# An antibody interface with a PARP-type domain, side chain by side chain

The target, a PARP-type domain-containing protein from Planctomycetia: MALIFHGQSTCSICGGILQKTDQIVAFAAFIADKGDPLWRYSDSAMHETCVEEWVFRDEFLARYESAREWFRRVQRQYPTLEALGAALHDGHIEYPEK

The starting antibody Fv: VH: DVHLQESGPGLVKPSQSLSLTCYVTGYSITSGGYWTWIRQFPGNKLEWMGYISYYGYINYNPSLKNRISITRDTSKNQFFLKLNSVTAEDTASYYCAAVSSDDYLHLDYWGQGTTLTVSS VL: QIVLTQSPAIMSASPGEKVTLTCSASSTVNSPGVYWYQQKPGSSPKLWIYSASNLASGVPARFSGSGSGTSYSLTISSLEAEDGASYFCHQGMAVPLTFGGGTKLEIK

Backbone model:
């Protein structure tokens, strides 16, 4: 989940300052490939109004929801970070985003 | 080198559908990029029609949403435009284009374009 | 939708003159800003300036771009005969993606 410092942090879409009175949405990191066109928006915050007409809106939200659903499923099966890390290392599960 | 080439019929009758193919060489359409259709009307006005992304997500110009379909065949490395119910107002040069995967959504690679005329 | 307005639609200038083309947006264009395309008759558009101010590969150094927010410009410091073309600005961040109407630069 992205950290937000009102008055300092910026919207990753418009670059404008995130104010306490803004309607803000934040995303956890879910894209690992820095070469991905959407990587810069992973682990970021946005004005809700900026998201509405954003060129990447539907793709980004669908990929984010897919990653979150994967995480919910594996958290039920591997409830500690150690168990999850071992399952990933051993190849029992695969993260859907590179 | 990424290369794009349009292919299509050149002439279509009113009320029929236009179908175009973009042949892509030098880069896999599933490895990255935003595979885009642009048209240019008489008088030079450019209109973005839509794209299909490397992940297979599609985005259309809202003005065309009821008539347009963009699809792809990943095994042939091709993507397609279909525009239904054409009128004389759809007479234009049609380009396929691609976004560089480096940093930003800008159209680095353009096909040579193909002129489509809608006439009886 | 973000409307990009380029004026004038047609501009005439002589070799050696400084030329500035403008692109005004109806609302703020998000980072990285607008792109510029050059198109000669019978050819497809070519990326000329990206992210408001960066020259595409092979673009002569006499070209420059500037601007942010709602106001962008393309400048040719000393016009050459080969610079006669149509120039379009473009934004690729908000749906629908839009182009300006273009400025046709004619060499006297």
């Amino acid at each position: 989940m992205a950290l937000i410092f009102h008055g300092q942090s910026t919207c990753s879409i418009c670059g404008g300052i995130l104010q306490k009175t803004d309607q803000i949405v934040a995303f956890a990191a879910f894209i690992a490939d820095k070469g991905d066109p959407l990587w810069r928006y992973s682990d970021s915050a946005m004005h809700e109004t900026c998201v509405e007409e954003w060129v990447f809106r539907d793709e980004f939200l669908a990929r984010y929801e897919s990653a979150r659903e994967w995480f919910r499923r594996v958290q039920r099966q591997y409830p500690t970070l150690e168990a999850l890390g071992a399952a990933l290392h051993d190849g029992h599960i695969e993260y859907p985003e590179k | 080198d990424v290369h794009l080439q349009e292919s299509g019929p050149g002439l279509v009758k009113p009320s029929q559908s236009l179908s175009l193919t973009c042949y892509v060489t030098g880069y896999s359409i599933t490895s990255g990029g935003y595979w885009t259709w642009i048209r240019q009307f008489p008088g030079n006005k450019l209109e973005w029609m839509g794209y299909i992304s490397y992940y297979g997500y599609i985005n259309y110009n809202p003005s065309l949403k009821n008539r347009i379909s963009i699809t792809r065949d990943t095994s042939k490395n091709q993507f397609f435009l279909k525009l239904n119910s054409v009128t004389a107002e759809d007479t234009a040069s049609y380009y396929c284009a691609a976004v560089s995967s480096d940093d930003y959504l800008h159209l680095d690679y353009w096909g040579q374009g193909t002129t489509l005329t809608v006439s009886s | 939708q973000i409307v990009l307005t380029q004026s004038p639609a047609i501009m005439s200038a002589s070799p050696g003159e400084k030329v500035t083309l403008t692109c005004s947006a109806s609302s703020t264009v998000n980072s990285p800003g607008v792109y510029w395309y050059q198109q000669k008759p019978g050819s497809s558009p070519k990326l000329w300036i990206y992210s408001a101010s960066n020259l595409a590969s092979g673009v002569p150094a006499r070209f420059s771009g500037s601007g942010s927010g709602t106001s962008y410009s393309l400048t040719i410091s000393s016009l050459e005969a080969e610079d006669g073309a149509s120039y379009f600005c473009h934004q690729g961040m908000a749906v629908p993606l839009t182009f300006g109407g273009g400025t046709k630069l004619e060499i006297k």

The site combined the target's loops around Cys14, Asp33 to Leu38, and Trp54 to Phe56 with helical residues including Arg40, Glu53, Glu59 and Arg63. Antibody residues are marked heavy or light and numbered sequentially along each chain. Every structure and effect on binding here came from computation, not experiment. Each variant was built on the incumbent, the best design so far, and compared with it.

## Around Val55 and the Glu59 helix

In the model, heavy Tyr34Ser/light Gly92Gln appeared to leave the antibody worse at binding. Heavy Tyr34 had rested against the target's Pro37, Phe56 and Glu59 and hydrogen-bonded to Glu59, while light Gly92 had only grazed Val55. The variant could not be placed reliably, but serine is probably too short to replace that ring.

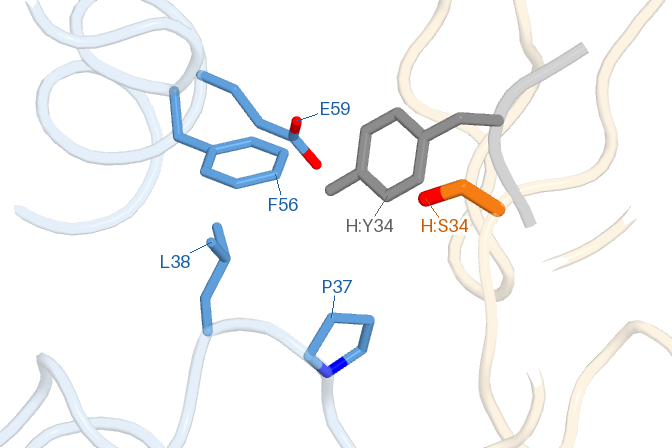
Heavy Tyr34Ser, with the old side chain gray, the new one orange, and the target's Pro37, Leu38, Phe56 and Glu59 blue. Only one of the repeated predictions is pictured each time, with dashes for its possible hydrogen bonds; the text counts only contacts that most of the models share.

Under heavy Ser53Pro/Tyr57Arg, predicted binding was worse. Heavy Ser53 had merely brushed Glu59, whereas heavy Tyr57 had lain along the target's helix at Glu59, Ala62 and Arg63. No dependable structure emerged. Proline could have strained the loop, or arginine could have suited the helix poorly.

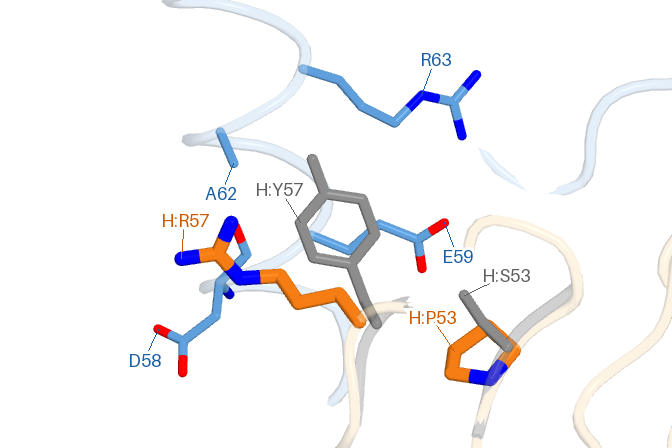
Heavy Ser53Pro/Tyr57Arg, laid onto the earlier design's pose, beside the target's Glu59, Ala62 and Arg63.

In the light Gly92Arg/Leu97Tyr variant, the modelled bond with the target was weaker than in the incumbent. Both original residues had been near the target's Val55, with light Leu97 packed against it. The new arrangement was uncertain, though two larger side chains may have crowded the valine.

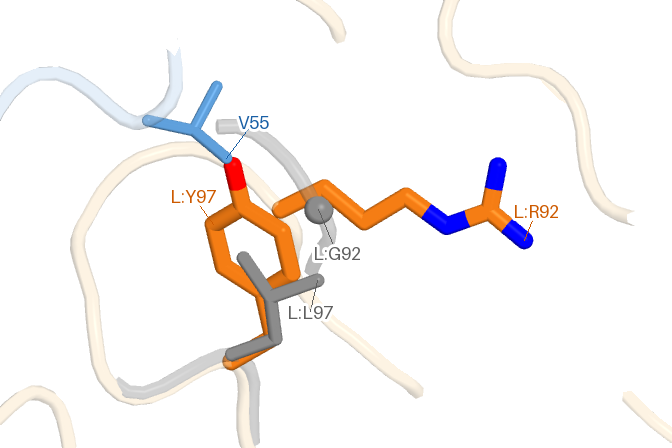
Light Gly92Arg/Leu97Tyr, laid onto the earlier design's pose, beside the target's Val55.

Against the incumbent, heavy Tyr55Phe/light Leu97Phe likely lost on predicted binding. Heavy Tyr55, which had leaned on the target's Arg63, gave up its hydroxyl, and light Leu97 again became aromatic. Without a trustworthy pose, either could have been responsible.

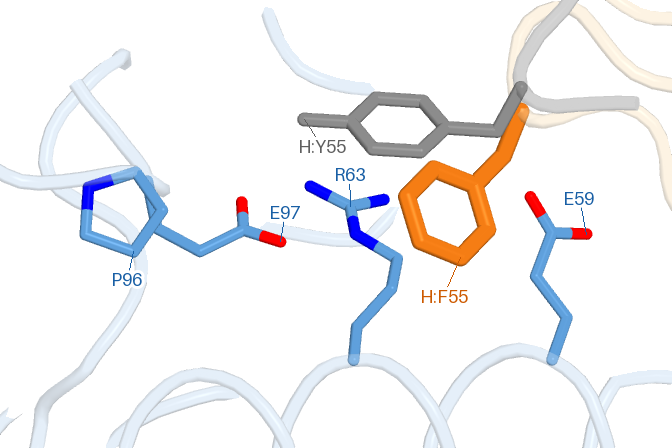
Heavy Tyr55Phe near the target's Glu59, Arg63 and Glu97.

Heavy Tyr54Ala/Tyr57Asn appeared to make a poorer binder in the model. Heavy Tyr54 had hydrogen-bonded to the target's Asp36 and Arg63 and touched Pro37, and heavy Tyr57 had covered the helix. Two rings went at once, and the variant's position was unresolved.

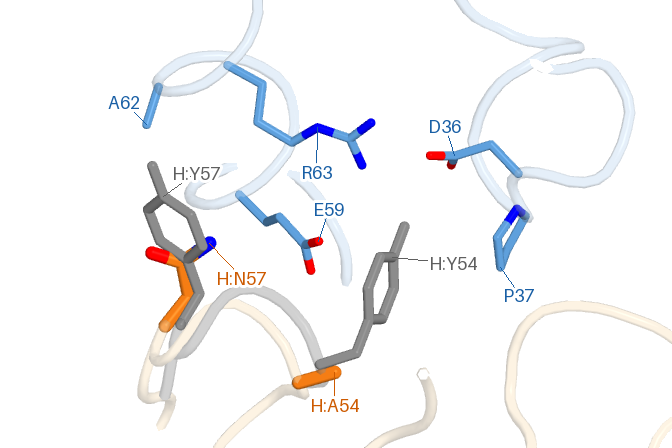
Heavy Tyr54Ala/Tyr57Asn with the target's Asp36, Pro37, Glu59, Ala62 and Arg63.

## Between the helix and Arg40

With heavy Tyr57Glu/Asp103Tyr, computed binding declined. Heavy Asp103 had made only glancing contact with the target's Arg40. The new contacts could not be established, but glutamate at heavy 57 may have been unwelcome near the target's acidic Glu59.

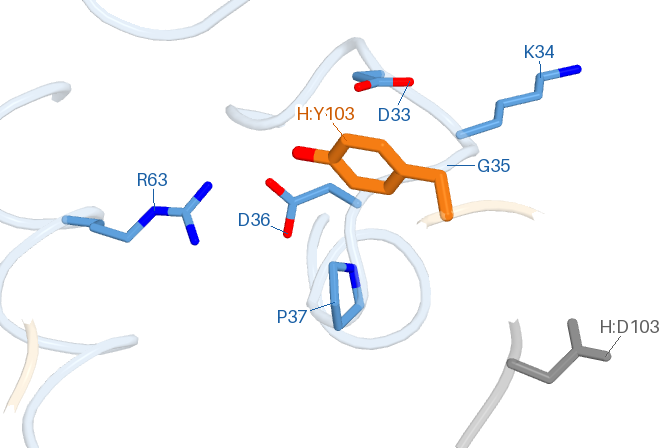
Heavy Asp103Tyr, laid onto the earlier design's pose, with the target's Asp33 to Pro37 and Arg63.

The heavy Tyr34Lys/Tyr104Trp variant had a weaker predicted hold than the incumbent. Heavy Tyr104 had rested on the target's Arg40, and no reliable pose showed where tryptophan went. Lysine at heavy 34 could in principle pair with Glu59, but like serine it lacks a flat face for Pro37 and Phe56.

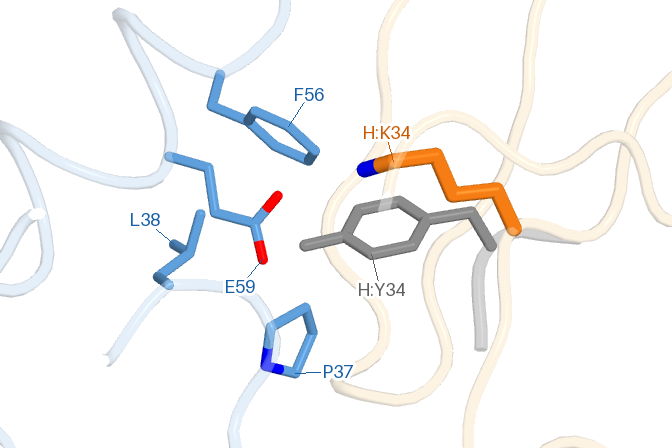
Heavy Tyr34Lys among the target's Pro37, Leu38, Phe56 and Glu59.

Heavy Tyr57Arg, on its own, likely lost to the incumbent in the prediction. Its placement was uncertain, but this substitution isolated the position. Tyrosine's broad ring probably fitted across the target's Glu59, Ala62 and Arg63 better than a flexible, charged chain could.

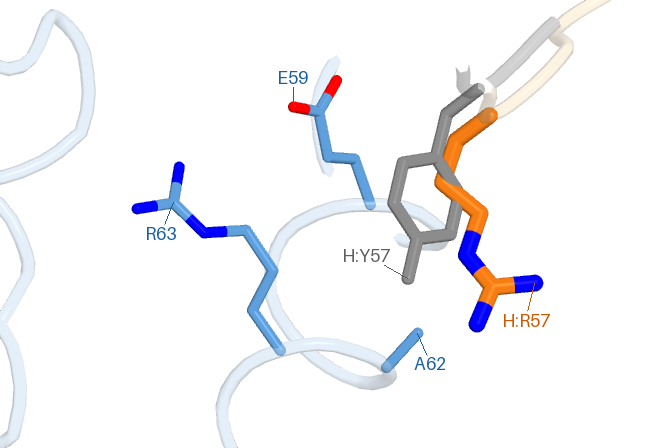
Heavy Tyr57Arg beside the target's Glu59, Ala62 and Arg63.

In the model, heavy Asp103Trp left binding about where it was. The aspartate had scarcely reached the target's Arg40, so there may have been little to lose, although the variant's structure was too uncertain to say more.

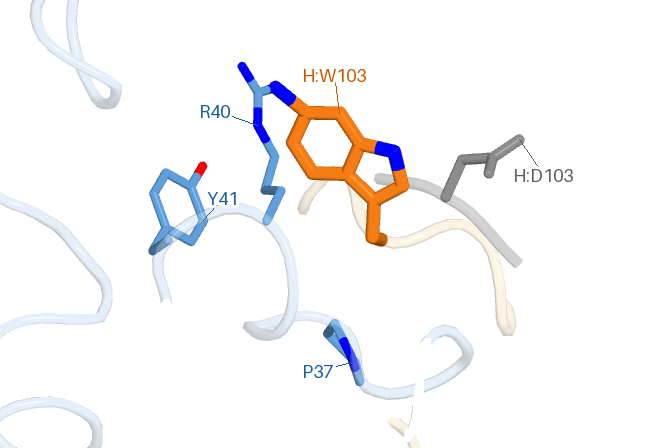
Heavy Asp103Trp near the target's Pro37, Arg40 and Tyr41.

Under heavy Tyr104Glu/light Ser31Asn, predicted binding was essentially unaffected. Heavy 104 lost its contact with the target's Arg40. Light 31, previously just skimming Ile13, now hydrogen-bonded to the Ser12 backbone and packed against Cys14. Elsewhere, heavy Leu105 came off Val55 and Phe56, and light Asn30 came off Cys14. Gains and losses may have cancelled, and the starting design remained the incumbent.

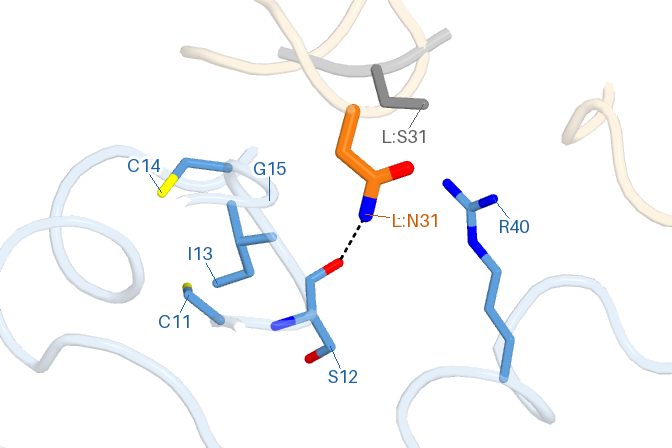
Light Ser31Asn beside the target's Ser12, Ile13 and Cys14.

## The loops at Val55, Asp33 and Cys14

In the heavy Tyr54Ala/light Val95Trp variant, the computed attachment was weaker than in the incumbent. Light Val95 had packed against the target's Val55 and shared a backbone hydrogen bond with Glu53. Tryptophan may have been too bulky there, but the pose was unreliable and heavy Tyr54's ring had gone too.

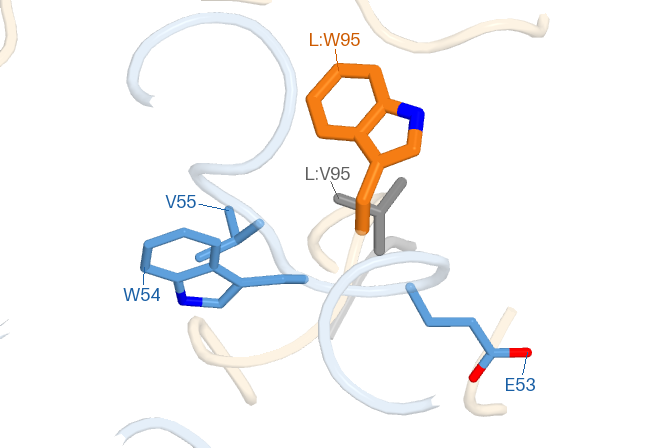
Light Val95Trp beside the target's Glu53, Trp54 and Val55.

Against the incumbent, heavy Gly32Arg likely won on predicted binding. Glycine had made no lasting contact. Arginine formed salt bridges with the target's Asp33 and Asp36 and lay against Asp36 and Pro37. A long, positive side chain plausibly suited this acidic loop, and the variant became the incumbent.

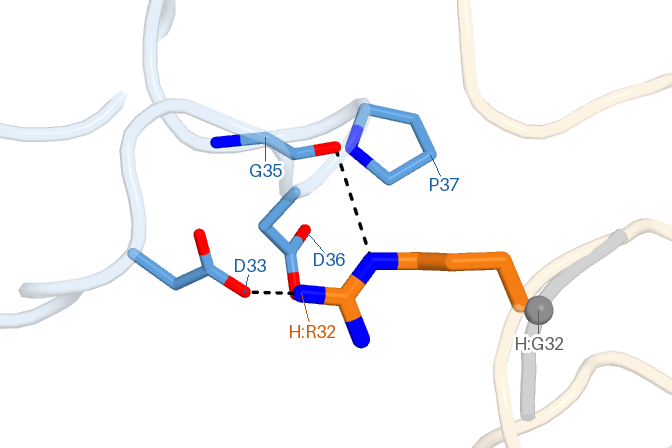
Heavy Gly32Arg with the target's Asp33, Gly35, Asp36 and Pro37.

Heavy Asp103Gly/light Asn30Ser appeared to leave the antibody better at binding in the model. Heavy Asp103 had no consistent contact in the incumbent, whereas glycine hydrogen-bonded through its backbone to the target's Tyr41. Light 30 stayed against Cys14. Glycine's flexibility may have allowed a closer approach, though neither substitution was tested alone. Both were carried forward.

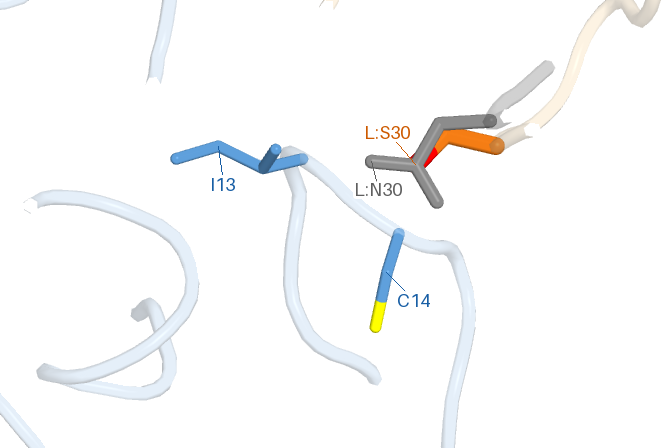
Light Asn30Ser beside the target's Ile13 and Cys14.

## Across Pro37, Val55 and Glu53

Under heavy Tyr54Phe/Tyr57Gln, predicted binding was far worse. Phenylalanine lacked the hydroxyl that had linked heavy 54 to the target's Asp36 and Arg63, and glutamine removed the ring over Glu59 and Ala62. No firm pose resulted, but the outcome fitted the earlier losses at heavy 57.

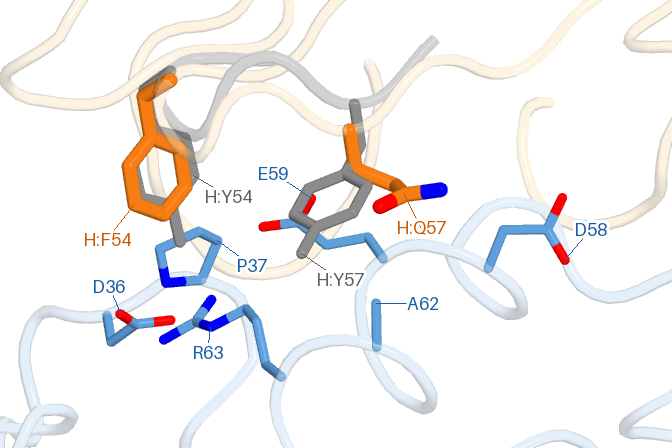
Heavy Tyr54Phe/Tyr57Gln with the target's Asp36, Pro37, Glu59, Ala62 and Arg63.

The heavy Arg32Lys/Tyr51Arg variant was expected to bind more weakly than the incumbent. Lysine kept the salt bridge to the target's Asp33 but lost arginine's hydrogen bond to the Gly35 backbone. Heavy 51 lost its hydrogen bond to the Val55 backbone and only brushed Val55 and Phe56. Heavy Asn59 also let go of Val55, and heavy Tyr34 of Glu59. New contacts from heavy Asp102 and Tyr104 apparently did not compensate.

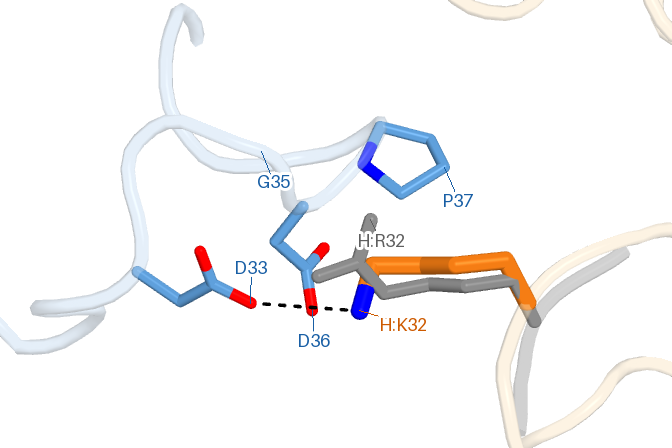
Heavy Arg32Lys with the target's Asp33, Gly35, Asp36 and Pro37.

Heavy Tyr51Arg/light Gly92Glu likely lost to the incumbent by a wide predicted margin. Heavy 51 again gave up its hydrogen bond to the target's Val55, which light 92 still only grazed, and heavy Tyr34 stopped packing against Glu59. Light Ser30 and Ser31 gained hydrogen bonds elsewhere. Placing two charged groups near hydrophobic Val55 may have been costly.

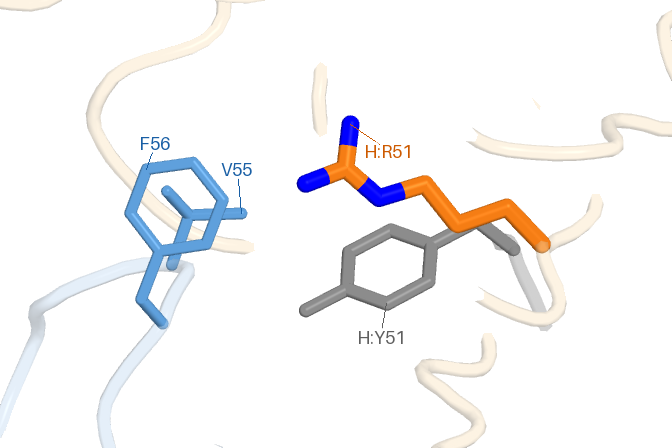
Heavy Tyr51Arg beside the target's Val55 and Phe56.

In the model, heavy Tyr54Ser/light Ala94Met appeared to improve binding. Heavy 54 surrendered its contacts with the target's Asp36, Pro37 and Arg63. Light 94, which had hardly reached Glu53, now packed against Cys50, Glu53 and Trp54. Heavy Tyr55 traded a hydrogen bond with Glu97 for one with Arg63, heavy Tyr57 regained Arg63, and light Met93 reached Ile13. Methionine's added surface and these adjustments may have outweighed the lost ring. Both substitutions were kept, and heavy Tyr54 now looked dispensable, at least in this combination.

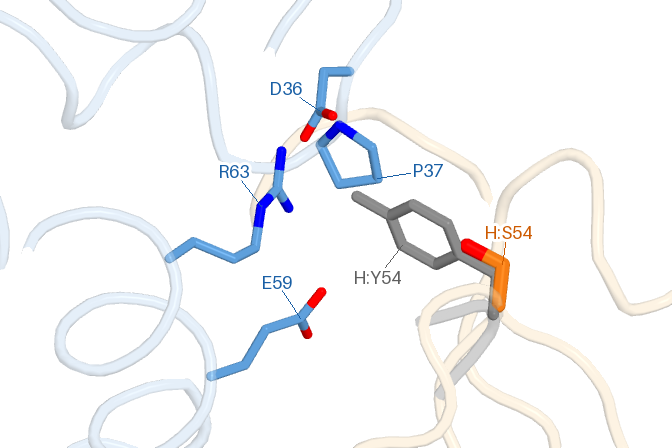
Heavy Tyr54Ser with the target's Asp36, Pro37, Glu59 and Arg63.

## What the target wants

The best design overall carried heavy Gly32Arg/Tyr54Ser/Asp103Gly and light Asn30Ser/Ala94Met. It was predicted to bind far better than the start, with moderate confidence in the modelled interface.

Its sequence: VH: DVHLQESGPGLVKPSQSLSLTCYVTGYSITSRGYWTWIRQFPGNKLEWMGYISSYGYINYNPSLKNRISITRDTSKNQFFLKLNSVTAEDTASYYCAAVSSDGYLHLDYWGQGTTLTVSS VL: QIVLTQSPAIMSASPGEKVTLTCSASSTVSSPGVYWYQQKPGSSPKLWIYSASNLASGVPARFSGSGSGTSYSLTISSLEAEDGASYFCHQGMMVPLTFGGGTKLEIK

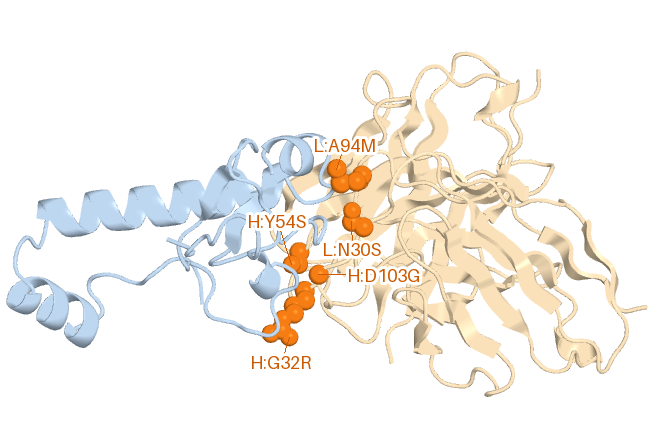
The final complex, with the target pale blue, the antibody pale orange, and side chains that differ from the start as orange spheres.

The predictions favored keeping the target's Val55 closely surrounded. Heavy Tyr51, heavy Asn59 and light Met93 hydrogen-bonded to its backbone, while heavy Leu105, light Val95 and light Leu97 supplied nonpolar packing. They also favored tyrosine at heavy 57, along the helix, and at heavy 34, over Pro37, Phe56 and Glu59. Arginine at heavy 32, facing the acidic Asp33 loop, was the only gain traced to a single substitution.

With less certainty, since they arrived in pairs, the predictions favored methionine at light 94 against Cys50 and Trp54, glycine at heavy 103 near Tyr41, and serine at light 30 and heavy 54. They argued against replacing heavy Tyr57 and, from paired variants only, against removing heavy Tyr34 or bringing bulk or charge toward Val55 through heavy 51 or light 92, 95 and 97.